A nanobody against the citrate lyase acyl carrier protein

An arginine stood out from a helix of our target, the citrate lyase acyl carrier protein of Enterobacterales, with binder side chains gathered around it. Nobody measured binding in this work: every structure and every effect came from a prediction model.

The target sequence was: MAGTLESSDVMIRIGPSSEPGIRLELESLVKQQFGAAIEQVVRETLAKLGVERALVSVDDKGALECILRARVQAAALRAAEQTEIQWSAL

The starting nanobody, numbered sequentially like the target, was: QVQLVESGGGLVQAGGSLRLSCVVSGSISSIDVMGWYRQAPGKQRELVAAISSRGLTFYVDSVKGRFTISKDNAKKTVYLQMNSLKPEDTADYFCNLMDYDDDYLDVWGQGTQVTVSS

Computed backbone of the complex, before any changes:
């Protein structure tokens, strides 16, 4: 069902933050049970990309970990292109 | 409506090369990121490579140095050049389009099968 699939199991937006560190706002249908794991995936993914300062909004509807990681990577790529965050070192 | 159509998959021997194409059609005002994902039988779909509107690229470690993502804005096409293919690259390959502005678009293609044999 290409092009018409409700394809987002998670919506992620990444933008600039005036504060150091990753500021994460998490909404999730499974927050009580899996919120810490979701947060860990987000923070680990950003750390591997070298993103140390960002405002991150996550609206999770039960995404698989691999999709969550991929969406963080895609959102970071877009934000880095917009110069809203600093991507990886260097 | 926005549609993605992948092509270029097929059967290839290990060490060989394939080039995948993803054509974007339909009405769309902007595209922030396009990417290639893959899903092997019995496994979860995973990101392979992504490219931003202005050409900034990202690759997962397992394909760095072997795969190259590129695009042709005039043709609204994104490519994945796959070199030095290995049996573990066997998967369905999916194109994904994301736009983060007002509507938060996240569109998938139907996929194209890549089989890498010994």
């Amino acid at each position: 069902m290409a092009g018409t699939l409700e394809s987002s199991d998670v919506m992620i937006r990444i933008g600039p933050s005036s504060e150091p560190g990753i500021r994460l706002e998490l909404e999730s249908l499974v927050k009580q049970q899996f919120g810490a794991a979701i947060e860990q995936v987000v923070r680990e993914t950003l750390a591997k990309l070298g993103v140390e300062r960002a405002l991150v909004s996550v609206d999770d509807k039960g995404a698989l970990e691999c999709i969550l990681r991929a969406r963080v990577q895609a959102a970071a790529l877009r934000a880095a292109e917009q110069t809203e965050i600093q991507w990886s070192a260097l | 409506q926005v549609q993605l159509v992948e092509s270029g998959g097929g059967l290839v021997q290990a060490g060989g090369s394939l080039r995948l194409s993803c054509v974007v059609s339909g009405s769309i005002s902007s595209i922030d990121v396009m990417g290639w994902y893959r899903q092997a039988p019995g496994k979860q779909r995973e990101l392979v490579a992504a490219i931003s509107s202005r050409g900034l690229t990202f690759y997962v470690d397992s394909v760095k140095g072997r795969f190259t993502i590129s695009k042709d804005n005039a043709k609204k096409t994104v490519y994945l050049q796959m070199n030095s293919l290995k049996p573990e690259d066997t998967a369905d390959y999916f194109c994904n389009l994301m736009d983060y502005d007002d509507d938060y678009l996240d569109v998938w293609g139907q996929g194209t099968q890549v089989t890498v044999s010994s």

That arginine was R78, and it met the binder's D32, V33, Y100 and D101. Two helical turns earlier, the target's R71 met the binder's Y37, M98 and D106. CDR2 covered the target's L77 and E81, while CDR3 reached a strand running through M11, I12 and R13. Each new design made replacements in the working design, the best so far, and was compared with it.

The binder was first changed by D32H/Y104K, and what followed for predicted binding was a large impairment. D32 in CDR1 had formed a salt bridge with the target's R78, and Y104 in CDR3 had rested on its M11 and hydrogen-bonded to the I12 backbone. The model could not place the variant reliably. Removing an acid and adding a base may have been a poor match for this arginine-rich surface.

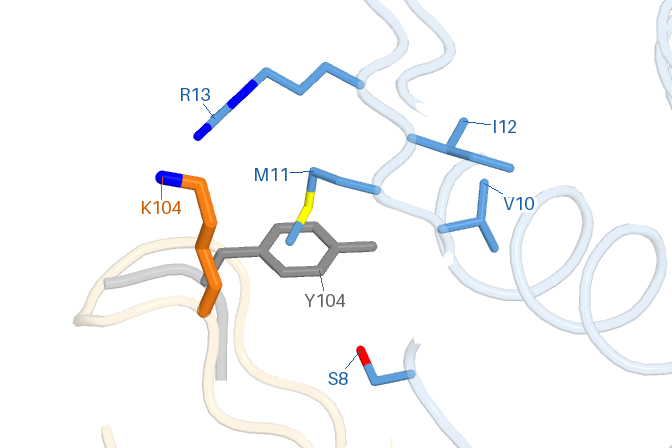
Y104K near the target's M11, I12 and R13, with the old side chain gray, the new one orange and target residues blue. Each close-up shows one of several predicted models, with close polar atoms joined by dashes; the text follows the consensus of the predictions, so the two can differ.

With A50I/S52D, predicted binding went down sharply. Both positions lay in CDR2, where A50 had only grazed the target's L77, and S52 had sat against L77 and E81, hydrogen-bonding to the latter. No dependable pose emerged. An aspartate beside E81 could have been repelled, or isoleucine could have crowded the helix.

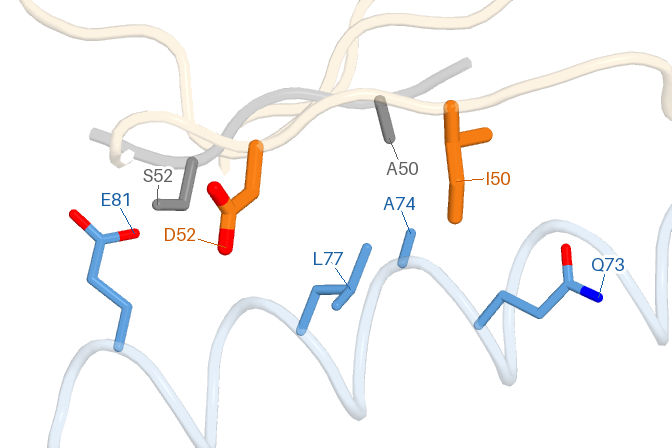
A50I/S52D with the target's Q73, A74, L77 and E81.

The computed change in binding for S52H/D106Y was a large decrease. It removed the serine that bonded to the target's E81 and the CDR3 aspartate that formed a salt bridge with its R71. Both gave way to rings, so crowding was plausible, but the complex was too uncertain to say where.

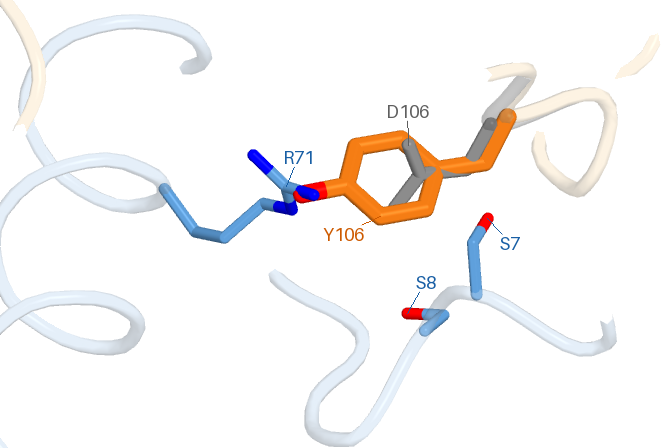
D106Y, laid onto the earlier design's pose, with the target's S7, S8 and R71.

When D32R went into the binder, predicted affinity for the target fell steeply. A positive side chain now stood where the salt-bridge partner of the target's R78 had been. With no trustworthy pose to inspect, repulsion between the arginines was a reasonable inference.

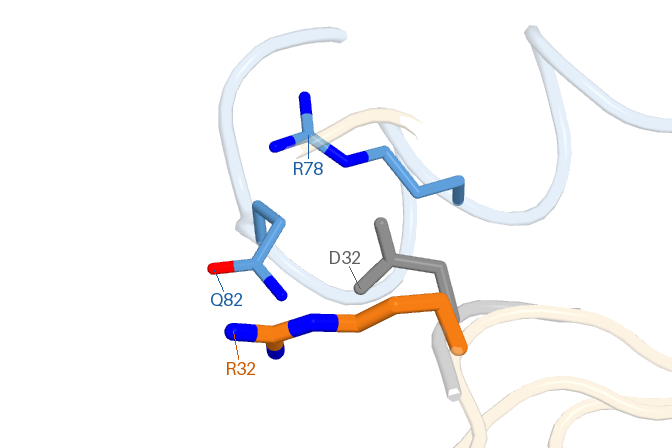
D32R, laid onto the earlier design's pose, with the target's R78 and Q82.

The effect of D106W on predicted binding was negative. Tryptophan could not keep the aspartate's salt bridge to the target's R71, and the model found no convincing arrangement for it. The lost charge, the added bulk or both could have mattered.

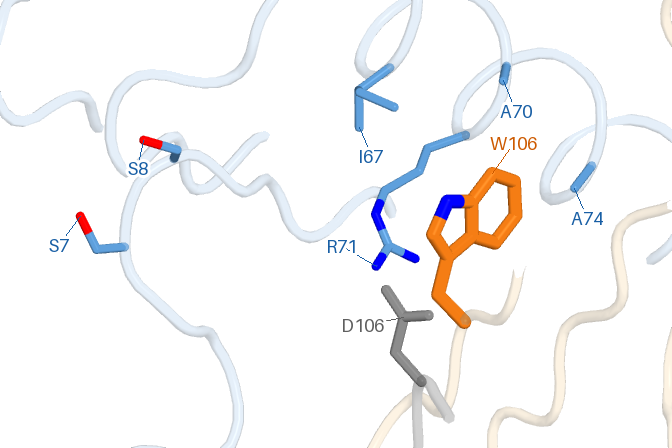
D106W with the target's S7, S8, I67 and R71.

The binder was next changed by S52A/F58L, and the prediction for binding was an enhancement. A52 still lay against the target's L77 and E81, and although the serine's hydrogen bond was gone, the backbones of the binder's G55 and L56 now bonded to E81. At CDR2 position 58, leucine kept the phenylalanine's contacts with the target's L49 and Q73 and exchanged W87 for L77. Smaller nonpolar side chains may have let the loop settle against the helix, though neither replacement was tested alone. Both entered the working design.

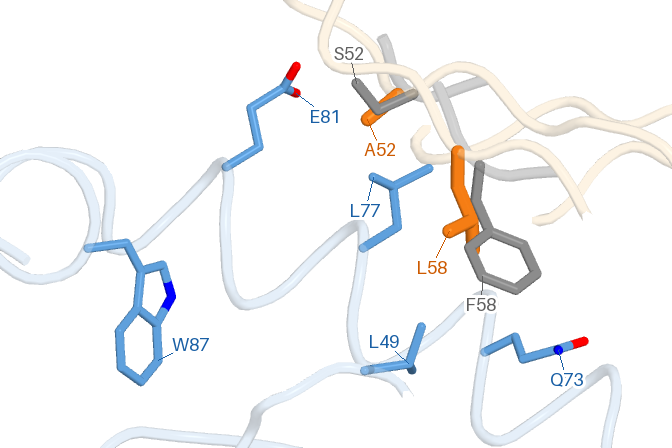
S52A/F58L with the target's L49, Q73, L77, E81 and W87.

With V33A, predicted binding went down a long way. This CDR1 valine had leaned on the target's R78, and with alanine there was no reliable pose. An arginine offers a greasy stem as well as a charge, and alanine may have been too short to cover it.

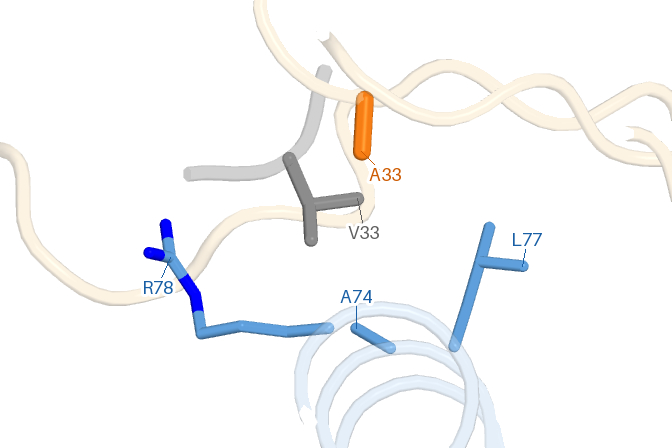
V33A with the target's A74, L77 and R78.

For D32T/Y100H, the modelled change in binding was a decrease. T32 made no lasting contact, and the binder's D101 also lost its salt bridge to the target's R78. In CDR3, Y100 had touched the target's A75 and R78 and hydrogen-bonded to both R13 and the A75 backbone; histidine kept only the R78 contact. Losing that link between strand and helix may have contributed, alongside the lost salt bridges.

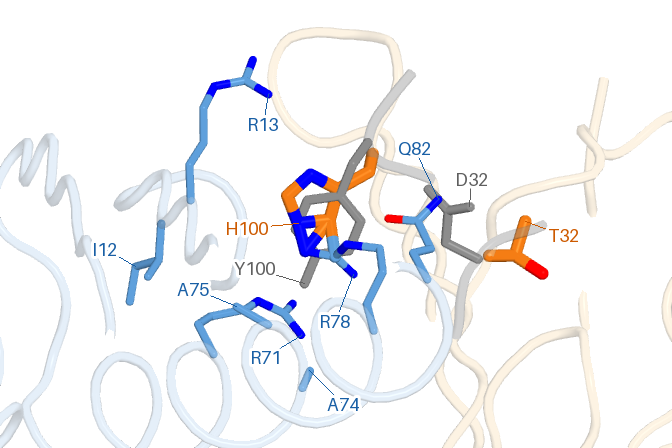
D32T/Y100H with the target's R13, A75 and R78.

When L56V/Y104H was introduced, computed affinity fell markedly. L56 in CDR2 had covered the target's L77, A80 and E81, while Y104 had held its M11 and I12. Each replacement was smaller and might have fallen short of its partners, but the variant could not be placed with confidence, and the cause stayed open.

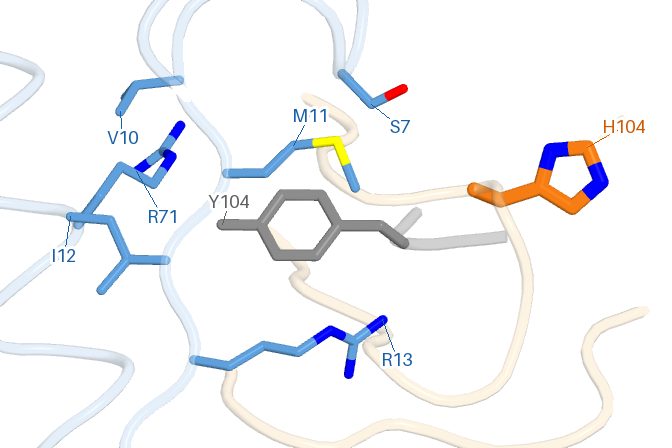
Y104H, laid onto the earlier design's pose, with the target's M11, I12 and R13.

The effect of D32P/D106L on predicted binding was roughly neutral, so the working design stayed. The salt bridges from both positions disappeared. P32 had no stable partner, while L106 lay against the target's I67 and R71. The pose shifted, costing the binder's Y37 its hydrogen bond to R71 but bringing its V33 and M98 onto the target's A74 and A70, respectively. New nonpolar contacts apparently offset the polar losses.

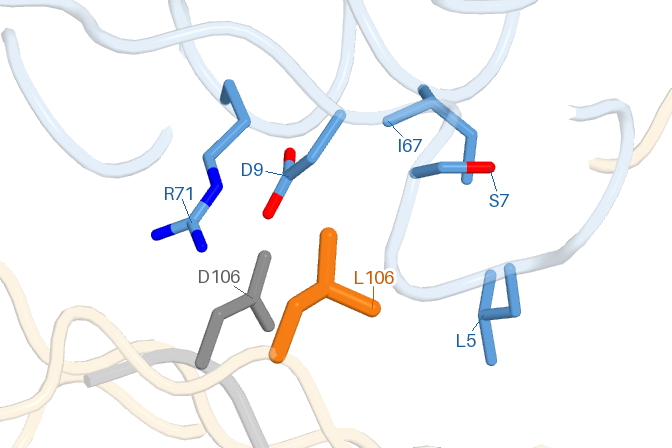
D32P/D106L, shown at position 106, with the target's I67 and R71.

The binder was then changed by L58K, and a large impairment of binding was predicted. Leucine had touched the target's L49, Q73 and L77; lysine kept L49 and reached W87 but left the other two. The binder's Y37 also switched its hydrogen bond from the target's R71 to the A70 backbone. This largely hydrophobic patch probably offered little to a charged group.

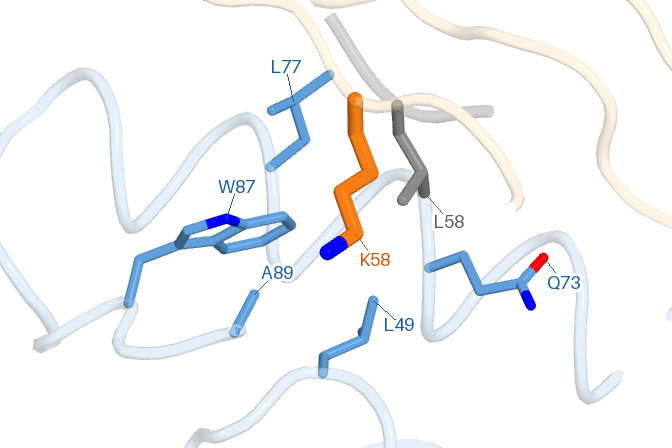
L58K with the target's L49, Q73, L77 and W87.

With D32I, predicted binding stayed put, and the replacement was not kept. Isoleucine made no persistent contact, and the salt bridges from positions 32 and 101 to the target's R78 both vanished. However, the binder's I31 now lay against R78, its N96 bonded to the target's R71, and its L105 touched the target's L5. So the acid at 32 looked dispensable, which suggested that D32R had suffered from what it added.

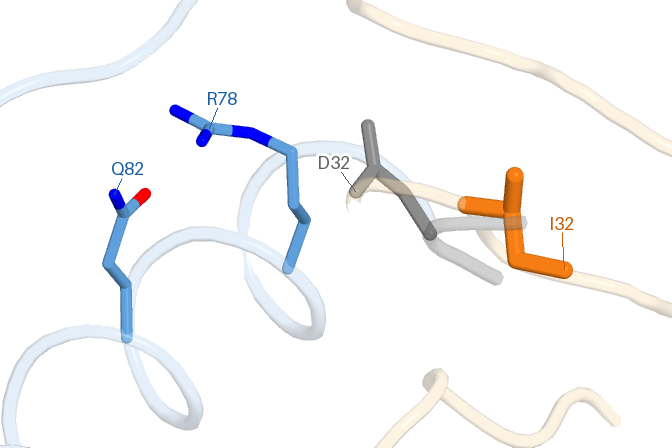
D32I with the target's R78 and Q82.

The computed change in binding for Y104E was essentially none. Glutamate kept the contact with the target's M11 and traded the hydrogen bond to I12 for a salt bridge with R13, while the binder's Y100 also reached M11. The exchange seemed about even, and tyrosine stayed in the working design.

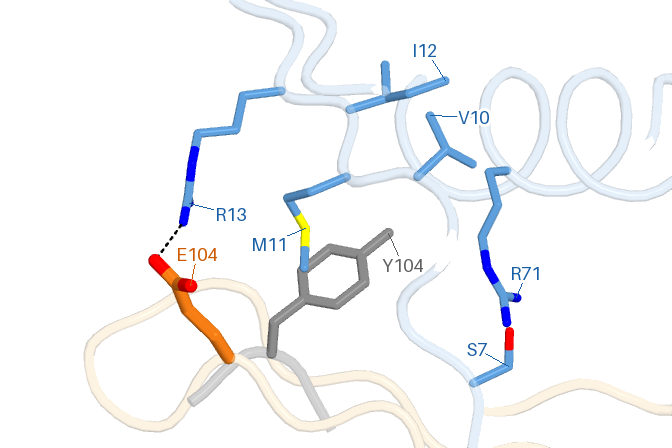
Y104E with the target's M11, I12 and R13.

When D103Q was put into the binder, predicted affinity held. Neither side chain at this CDR3 position engaged the target consistently, which probably explained the indifference. A new contact between the binder's L58 and the target's L90 brought no evident benefit.

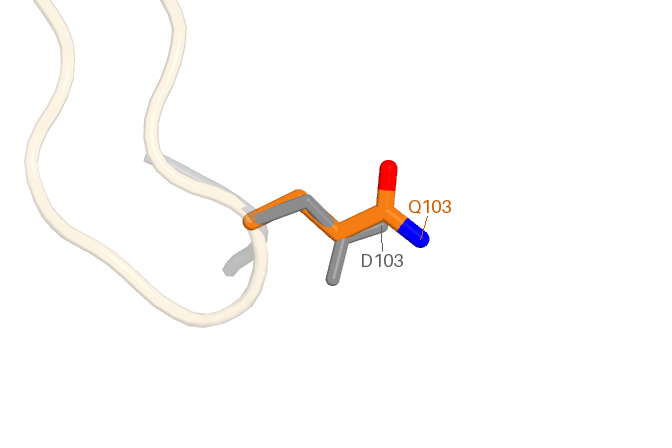
D103Q, with no target residue close enough to be drawn.

The effect of D103S on modelled binding was also neutral. Serine likewise found no regular partner, although the backbone of the binder's D101 gained a hydrogen bond to the target's R13. The working design kept D103.

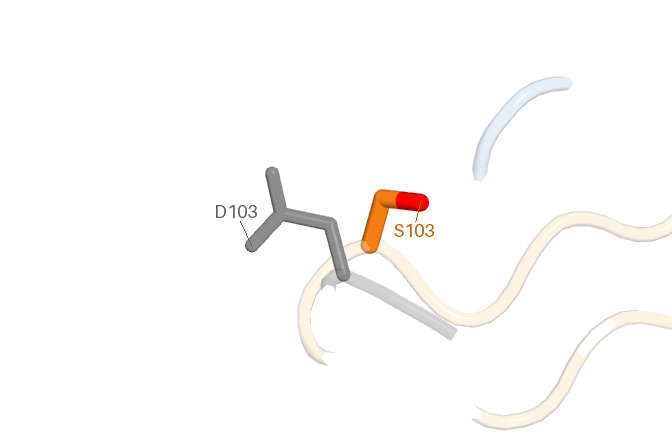
D103S, with no target residue near enough to appear.

The binder was changed by S53Y/R54N, and the expected consequence for binding was a severe impairment. Both CDR2 residues had offered backbone hydrogen bonds to the target's E81; S53 had added its hydroxyl, and R54 had lain against the glutamate. No credible pose remained. A bulky ring may have disturbed the turn, or the positive charge near E81 may have been missed.

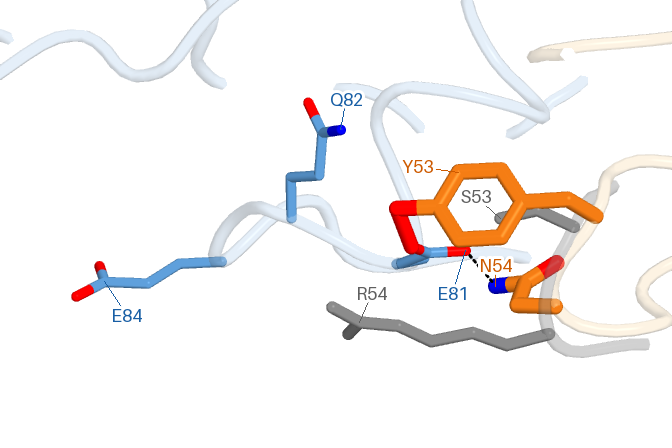
S53Y/R54N with the target's E81, Q82 and E84.

With M98L, predicted binding went up substantially. Leucine lay against the target's R71 just as the CDR3 methionine had, and the binder's Y104 actually lost its hydrogen bond to the target's I12. The contacts did not explain the gain, though a less flexible, branched side chain might have fitted the arginine's stem better. M98L joined the working design.

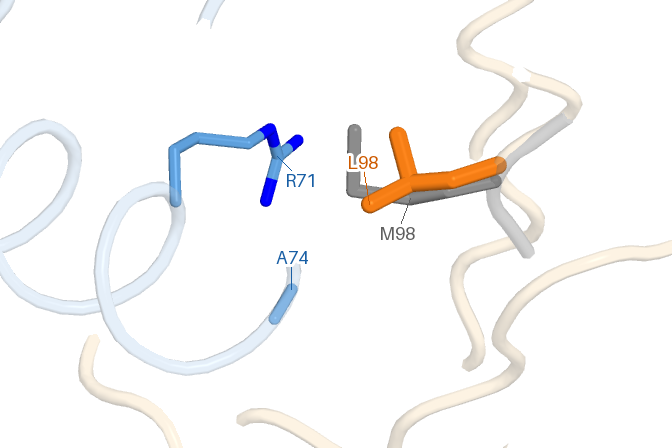
M98L with the target's R71 and A74.

For D106P, the predicted change in binding was a large decrease. Proline exchanged the salt bridge for packing against the target's I67 and R71, and the pose shifted. The binder's Y37 lost its bond to R71, and its L98 moved from R71 to the target's A74. D32P/D106L had tolerated a similar shift, so the missing salt bridge was probably not the whole story. Proline may have constrained the loop, or the shift may have undone the benefit of L98.

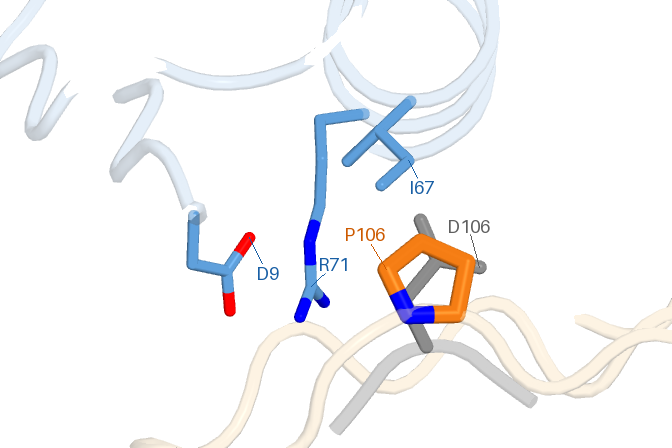
D106P, with the old binder laid onto the new pose, beside the target's D9, I67 and R71.

The best design overall therefore carried S52A/F58L/M98L. It was predicted to bind far better than the starting nanobody, with moderate confidence in the modelled interface.

Its sequence was: QVQLVESGGGLVQAGGSLRLSCVVSGSISSIDVMGWYRQAPGKQRELVAAIASRGLTLYVDSVKGRFTISKDNAKKTVYLQMNSLKPEDTADYFCNLLDYDDDYLDVWGQGTQVTVSS

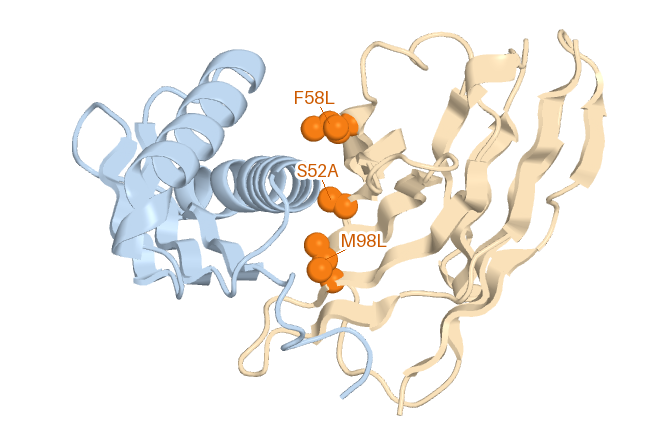
The whole final complex, with the target pale blue, the binder pale orange and the side chains that differ from the start as orange spheres.

So what did this target want from a binder? The predictions favored nonpolar cover for the stems of its helical arginines, with valine at binder position 33 against R78 and leucine at 98 against R71. Around the target's L77 and E81, they favored alanine at 52 together with leucine at 58, in a loop whose backbone from 53 to 56 bonded to the glutamate. The best design also kept Y100 linking helix and strand, and Y37 and D106 holding the target's R71.

There was more freedom at binder position 32, which accepted isoleucine, at 104, which accepted glutamate, and at 103, which accepted glutamine or serine. The predictions argued against arginine at 32, lysine at 58, alanine at 33, and tryptophan or proline at 106. Bulkier or acidic residues at 52, and changes at 50, 53, 54, 56 and 100, fared poorly too, but were tried only in pairs and remained suspects.